# Side-chain recognition at the surface of SsrA-binding protein

An arginine on a loop, flanked by strands that carry leucine and isoleucine, marked the site examined here on SsrA-binding protein from the Microgenomates group. Its partner was a 67-residue minibinder.

Target sequence: MKAVNKKALSDYEVLDKWQAGIVLTGAEVKSAKKGALSMSGSRVVVLDDGGKEEVWVVGMQISPYEYSGDEEYDPVRRRKLLLRRDEVHEMAGKMRQKGLTVVPLKCYNSRGLIKVELALVRGKKKYEKREELRKRSEKREIEQAYKKRRLN

Starting binder: DPLDPNWKQIAIPYDTKEELEAGIARLERLAEQNPNIVVPPQPEDDDGFWGSVYVKYDEKVIELILQ

Predicted starting complex, target first:
């Protein structure tokens, strides 16, 4: 399983990356392994409480596992992220720069462990975003025309 | 059963293989004293040093694991 935050890739320029563990319930692990999650609109926050830096993802949605019973479930509850200590310091320092933030890019299963790829990102300019969309549309139309010719 | 919906799966990163081995040994000692901690067979290293542990839903146990 590998889920990609397509909205973030559309909206942001990626400047740096880290791999993190995520603390999930057993039901959330089952949903995540099915790809029943969304990182769209999610962000990473670092909370510093008396010298202990904690890293959390907020706004990440994990769909309820349908066999978990009828307990109340918050699909967008905040979730703790685990990085190496030196990575937390590096990431927190870079996030302080103007115009930079950290978002999750990918959520994936690595040999039974659910991991999240985090990225330091900067917003794309309007011109850059429009140019990318134009190039994708042109490429798709060329590929479709090519396929029609090859089908004869 | 570690796959019970009340259990949390935790992947803990370490800087070195020695720290991973020491971390796993610490977790195993905690699990001997606390039935809400289960240390499964550890996955092979693929992108660094990652330890796997399951904890039953208890904020105090989670804090202890993450020390």
């Amino acid at each position: 399983m590998k889920a990609v935050n397509k909205k973030a890739l559309s909206d942001y320029e990626v400047l740096d990356k880290w791999q993190a563990g995520i603390v999930l319930t057993g039901a959330e692990v089952k949903s995540a392994k099915k790809g029943a999650l969304s990182m769209s609109g999610s962000r990473v926050v670092v909370l510093d409480d008396g010298g202990k830096e904690e890293v959390w993802v907020v706004g990440m949605q994990i769909s309820p596992y349908e066999y978990s019973g009828d307990e109340e479930y918050d699909p967008v509850r905040r979730r703790k992220l685990l990085l190496r200590r030196d990575e937390v310091h590096e990431m927190a320092g870079k996030m302080r720069q103007k115009g930079l933030t950290v978002v999750p890019l990918k959520c994936y299963n690595s040999r039974g462990l659910i991991k999240v790829e985090l990225a330091l990102v900067r917003g794309k300019k309007k011109y850059e975003k429009r140019e990318e969309l134009r190039k994708r549309s042109e490429k798709r139309e060329i590929e479709q025309a090519y396929k029609k010719r090859r089908l004869n | 059963d570690p796959l019970d919906p009340n259990w949390k799966q935790i992947a803990i990163p370490y800087d070195t293989k020695e720290e991973l081995e020491a971390g796993i040994a610490r977790l195993e000692r905690l699990a001997e004293q606390n039935p809400n901690i289960v240390v499964p067979p550890q996955p092979e290293d693929d992108d660094g040093f990652w330890g796997s542990v399951y904890v039953k839903y208890d904020e105090k146990v989670i804090e202890l694991i993450l020390q």

All structures and binding outcomes were computed from models of the complex, not measured.

The binder's first strand initially ran along target V23, L24 and T25 and led toward L82, L83 and R84. A binder loop met target R111 and L113, while the second strand reached Q19, A20, G21 and K115. Each mutant carried one swap in the binder and was compared with the baseline, the best design up to that point.

## 1. D46E

Following D46E, the binder was predicted to hold the target about as strongly as before. The loop aspartate had rested against target R111, and the longer glutamate added a salt bridge to it. Binder E63 also came near the like charge of binder D49. The new ion pair brought no net benefit, and the swap was not kept.

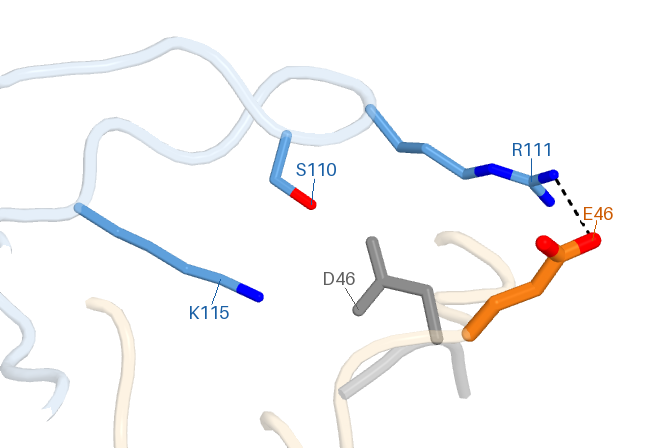
D46E beside target S110, R111 and K115, with the old side chain gray, the new one orange and target residues blue. The close-ups each come from a single predicted structure, whose polar contacts are dashed; the text goes by what most predictions agree on, which may be fewer bonds.

## 2. L66F

The predicted consequence of L66F was weakened binding. In the binder's second helix, leucine had touched target K80 and L82, whereas phenylalanine reached only L82. The flat, rigid ring probably fitted this spot less well than a branched chain, so leucine stayed.

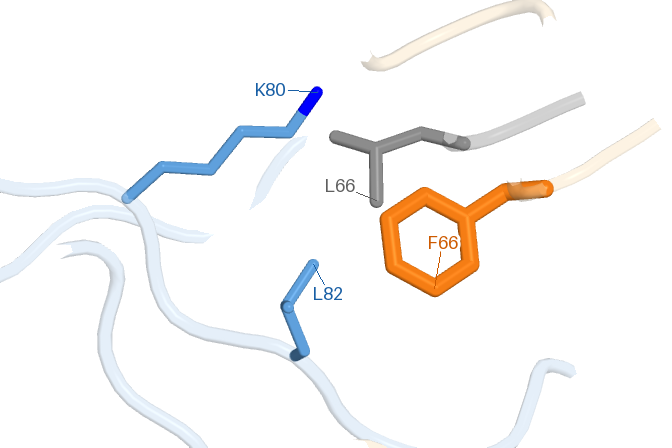
L66F with target K80 and L82.

## 3. A11E

Against the baseline, A11E was computed to be far weaker. The first-strand alanine had sat against target L113, but the mutant yielded no reliable bound arrangement, so its contacts could not be read. A carboxylate is costly to bury beside nonpolar groups, which may explain the loss. The swap was discarded.

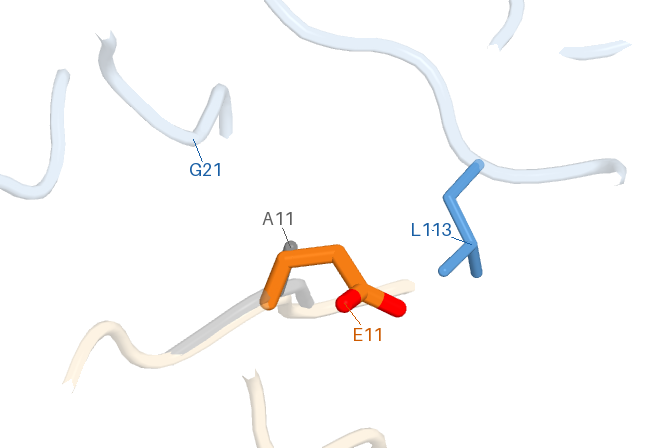
A11E with target G21 and L113.

## 4. S52L

S52L pushed predicted binding upward. The serine on the second strand had only grazed target L113, while leucine settled against it. Binder W50 also gained contact with L113, and binder D47 formed a hydrogen bond to target Y108. Replacing a hydroxyl with hydrocarbon plausibly gave L113 a more compatible neighbour. This mutant became the baseline.

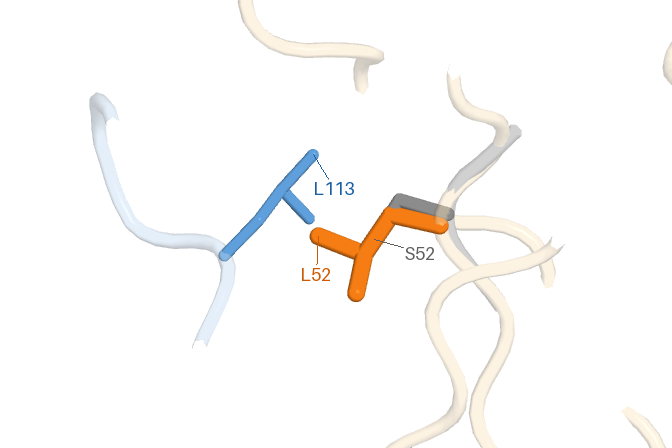
S52L with target L113.

## 5. A11P

Following A11P, the binder was expected to bind far more strongly. Where alanine had met target L113, proline nestled against G21, I22 and L82. The gain came despite lost contacts between binder D15 and target R84, binder D47 and target Y108, and binder W50 and target Q19.

Proline's compact, nonpolar ring probably suited a space that the charged glutamate did not, and it may also have held the backbone in a useful shape. A11P joined S52L in the baseline.

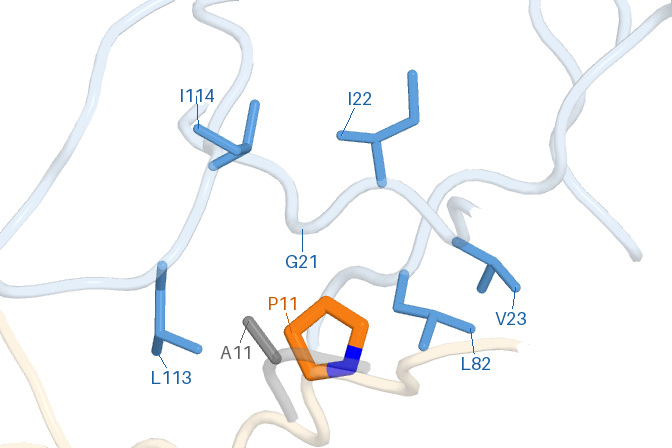
A11P among target G21, I22, V23, L82, L113 and I114.

## 6. P5S

P5S left predicted binding essentially intact. Proline and serine alike only brushed target T25 from the binder's N-terminal loop, suggesting that little depended on the ring here. A salt bridge appeared elsewhere, between binder D47 and target K115, without evident benefit. The baseline stood.

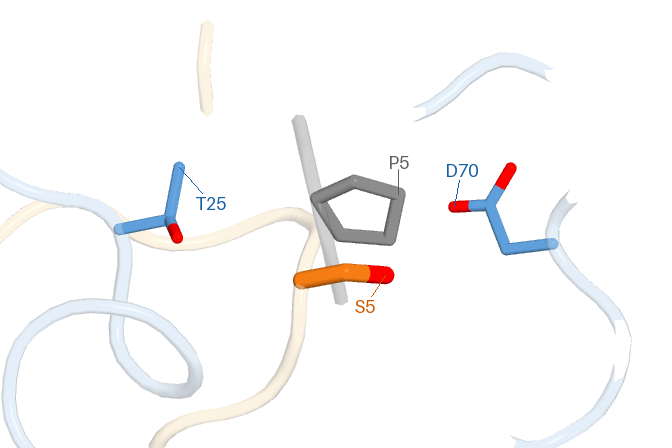
P5S with target T25 and D70.

## 7. L3D

Compared with the baseline, L3D was roughly equivalent in the model. Leucine had skimmed target K30, and aspartate lay more firmly against it, though without a salt bridge. Binder D47 again paired with target K115. Opposite charges near a flexible chain end may gain little by approaching each other, and the swap was set aside.

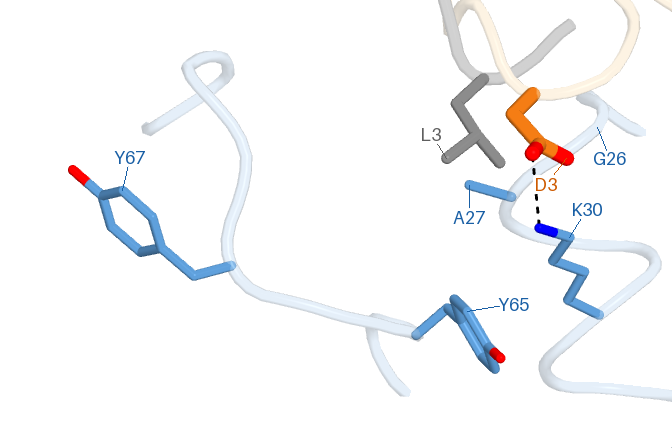
L3D near target G26, A27, K30, Y65 and Y67.

## 8. P2H

P2H moved predicted binding nowhere in particular. The loop proline had made glancing contact with target G26 and A27, and histidine found no lasting partner. Binder D47 gained a hydrogen bond to target Y108 and a salt bridge to K115, again without an overall effect. Proline was retained.

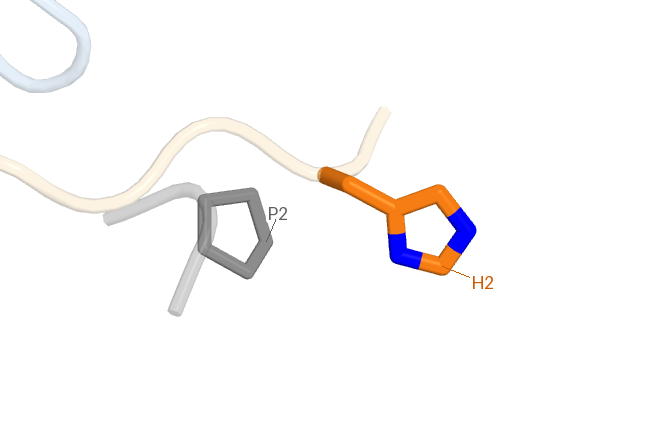
P2H, with the old binder overlaid on the new pose and no target residue near enough to draw.

## 9. Y14F

After Y14F, modelled binding was about as strong as before. Both aromatic rings, in the loop after the first strand, lay at the fringe of target R84. The tyrosine hydroxyl apparently contributed little to recognition, and the baseline was unchanged.

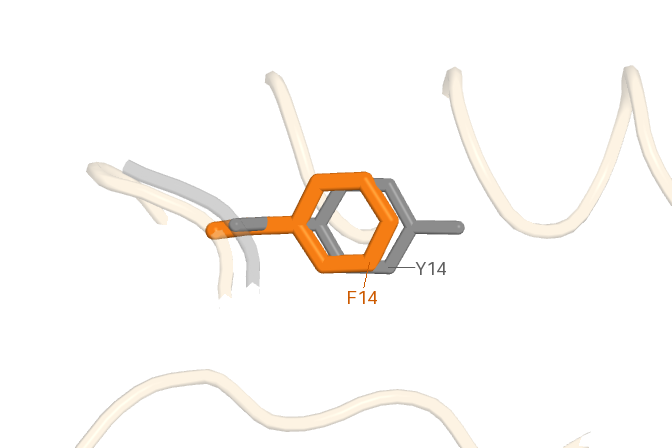
Y14F, with no target residue near enough to draw.

## 10. P2A

The computed result of P2A was preserved binding. Like histidine, alanine gave up proline's faint contact with target G26 and A27. With side chains so different performing alike, position 2 appeared to lie outside the working interface. The swap was not adopted.

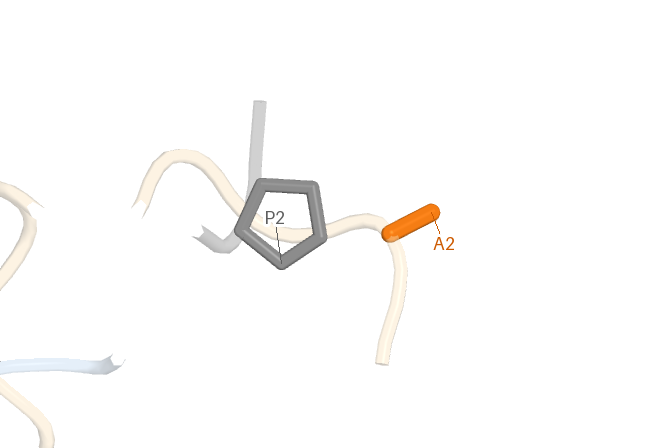
P2A, with the old binder superimposed on the new pose and no target residue within drawing range.

## 11. W50Q

W50Q was predicted to be far weaker than the baseline. From the second strand, tryptophan had spread across target A20, G21, L113 and K115, and glutamine kept only L113. Binder D45 gained contact with L113, and binder D47 gained a hydrogen bond to target S110 and a salt bridge to K115, but these did not compensate. A flexible amide probably could not replace the broad ring surface. Tryptophan stayed.

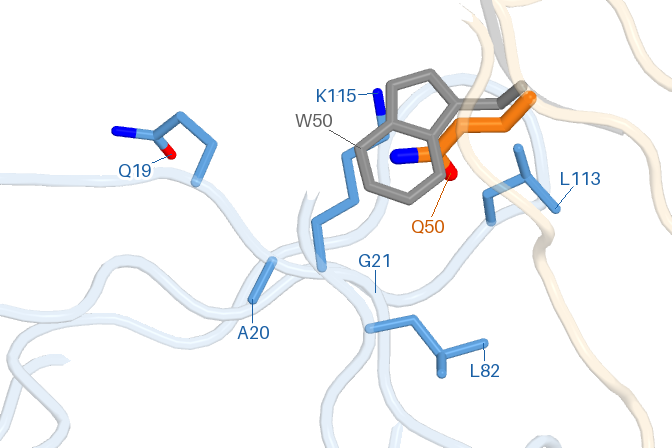
W50Q with target Q19, A20, G21, L82, L113 and K115.

## 12. W50Y

W50Y shifted predicted binding neither up nor down to any real extent. Tyrosine lost tryptophan's contacts with target A20 and G21 but held L113 and K115. Elsewhere, binder L3 met target Y65, binder D47 hydrogen-bonded to target S110, and binder K8 left target L24.

Since glutamine had also lost A20 and G21, the important feature seemed to be an aromatic ring spanning L113 and K115, whose long side chain is largely hydrocarbon. The baseline kept tryptophan.

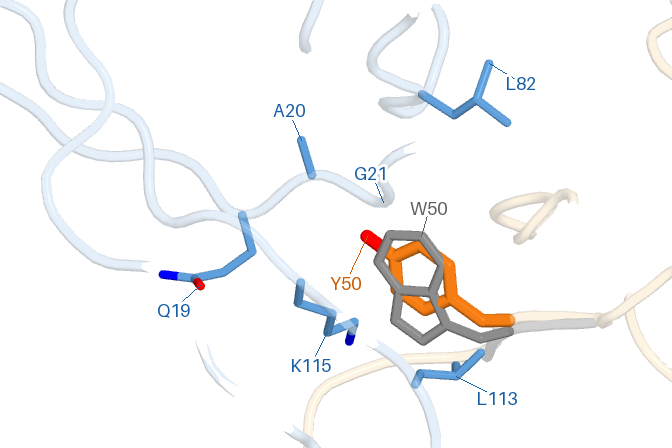
W50Y with target Q19, A20, G21, L82, L113 and K115.

## 13. L52A

Following L52A, the binder was computed to bind much as before. Alanine scarcely reached target L113, and binder W50 lost that contact too. However, binder Q9 and P11 now met L113, and Q9 hydrogen-bonded to the backbone of target I114.

Leucine's earlier advantage over serine thus did not establish a need for bulk. Nonpolar character may have been enough, or P11, absent from that earlier comparison, may have helped cover L113. Leucine remained.

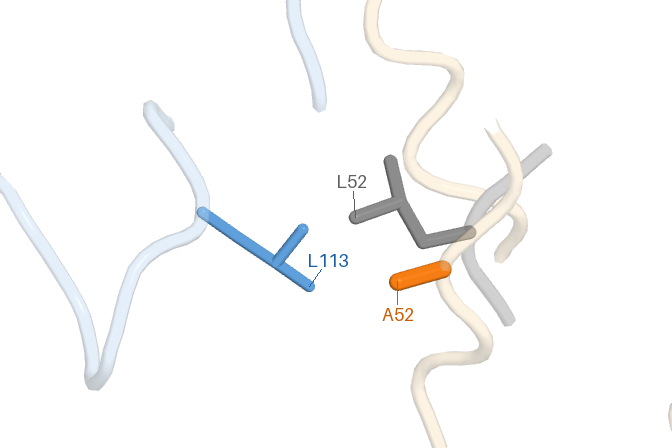
L52A with target L113.

## 14. P5Y

The expected effect of P5Y was largely unchanged binding. Proline had just grazed target T25, whereas tyrosine lay against A27, Y65, Y67 and S68, and binder D47 paired with target K115. The contacts did not explain why this broader footprint brought no gain. The swap was not carried forward.

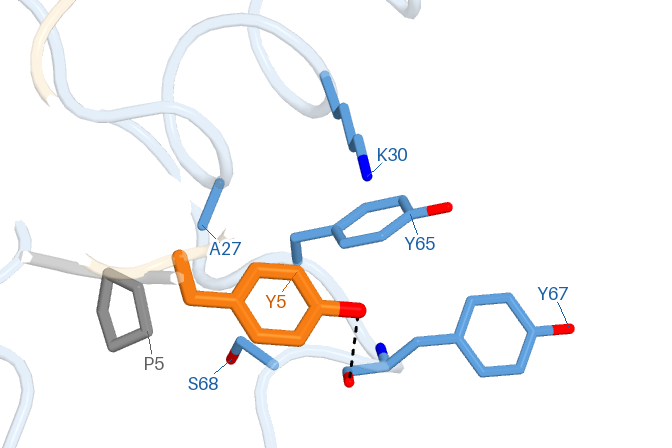
P5Y near target A27, K30, Y65, Y67 and S68, with the old binder overlaid on the new pose.

## 15. P5E

Set against the baseline, P5E was about equivalent in predicted binding. Glutamate touched target T25 as lightly as proline had and also brushed A27 and S68, while binder D47 hydrogen-bonded to target Y108. Position 5 had now tolerated small polar, aromatic and acidic replacements, as a peripheral site might. Proline stayed.

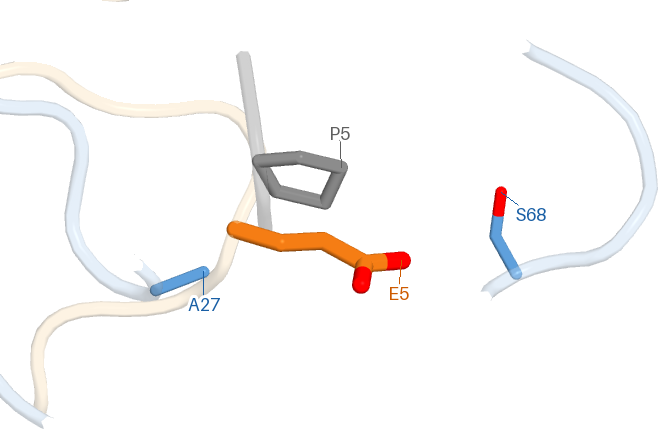
P5E near target A27 and S68, with the old binder superimposed on the new pose.

## 16. Q9P

Q9P drove predicted binding sharply downward. The first-strand glutamine had touched target V29 and formed a main-chain hydrogen bond with the backbone of L24. Proline kept V29 but lost that bond. Binder P11 also lost target I22 and gained L113, while binder D15 regained contact with target R84.

Proline has no amide hydrogen to donate and restricts backbone geometry, so it probably disrupted the strand's pairing with the target. The residue that had suited position 11 was rejected only two places away.

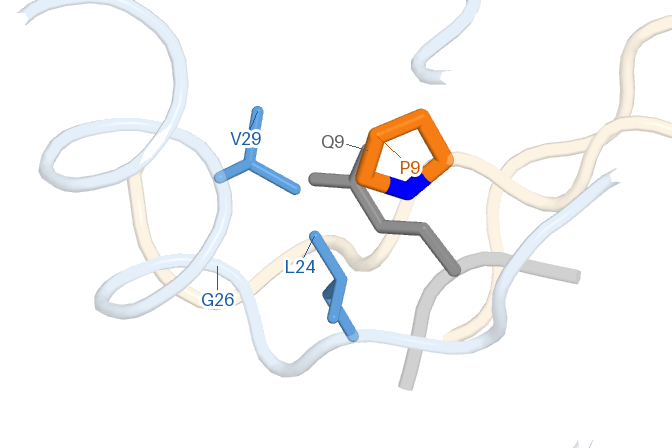
Q9P with target L24, G26 and V29.

## 17. D46Y

With D46Y, the modelled binder held the target about as well as before. In this baseline the aspartate touched target R111 and formed a salt bridge with it, whereas tyrosine made no persistent target contact. Binder L3 gained target Y65, and binder K8 lost target L24. Together with D46E, this suggested that an ion pair from position 46 was dispensable. The baseline stood.

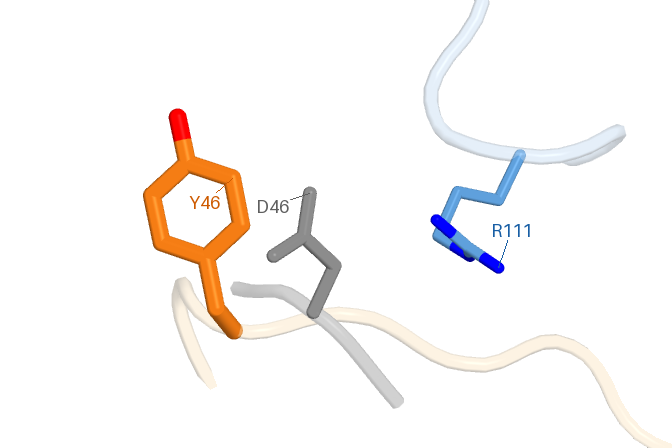
D46Y with target R111.

## 18. K8L

The predicted outcome of K8L was strengthened binding. On the first strand, lysine had lain across target V23, L24 and T25, with its positive charge close to that of target R77. Leucine kept V23 and T25 without the charge, and binder Q9 gained contact with target G26. Relief of repulsion and a better nonpolar match to V23 may both have helped, despite the loss of L24. This mutant became the baseline.

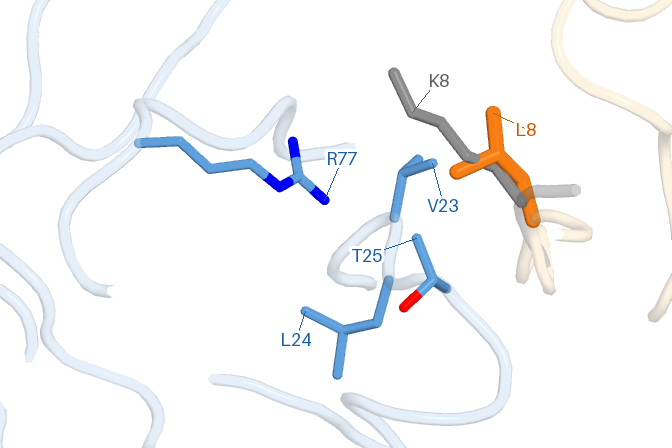
K8L with target V23, L24, T25 and R77.

## 19. E44D

Relative to the baseline, E44D was predicted to be about equal. The loop glutamate had hydrogen-bonded to target R111 through its backbone, and aspartate preserved that bond while adding a salt bridge. The ion pair may have gained little because water competes for charges at a protein's surface. Glutamate was retained.

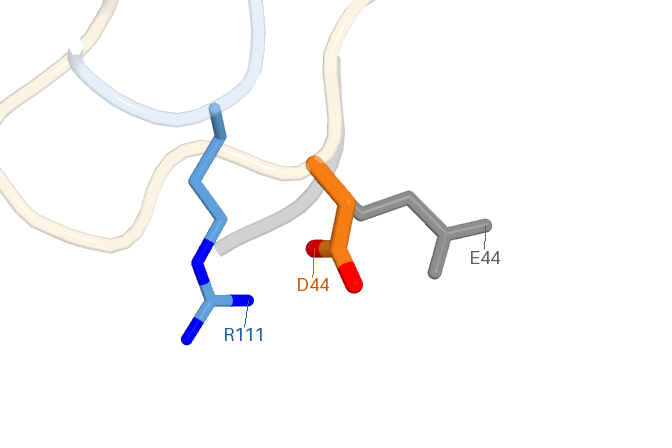
E44D with target R111.

## What the target favored

The best design combined S52L, A11P and K8L. It was predicted to bind far more strongly than the starting binder, with a confidently modelled interface.

Final binder: DPLDPNWLQIPIPYDTKEELEAGIARLERLAEQNPNIVVPPQPEDDDGFWGLVYVKYDEKVIELILQ

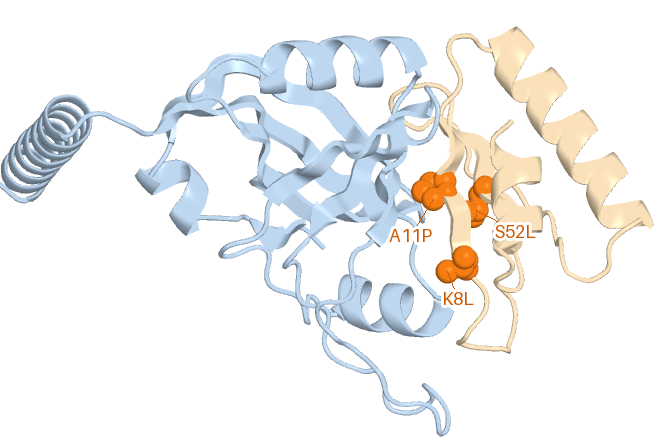
The final complex, with the target pale blue, the binder pale orange and side chains that differ from the start shown as orange spheres.

The predictions favored a first strand held by backbone bonds and nonpolar contacts. Binder position 9 needed a residue able to keep its main-chain bond to target L24. Proline did best at position 11, against target G21 and I22, and leucine was preferred to lysine at position 8, over V23 and T25. Binder I10 on target V23 and P13 on L82, L83 and R84 extended this surface, although neither was varied.

Around target L113 and K115, the models favored an aromatic residue at binder position 50, either tryptophan or tyrosine, and a nonpolar one at 52, where alanine matched leucine once P11 was present. At position 66, beside target L82, leucine was preferred to phenylalanine.

Swaps at binder positions 2, 3, 5 and 14, and added salt bridges to target R111, made little computed difference. The features to avoid, according to the predictions, were proline at 9, glutamate at 11, loss of the aromatic ring at 50 and, probably, a positive charge facing target R77.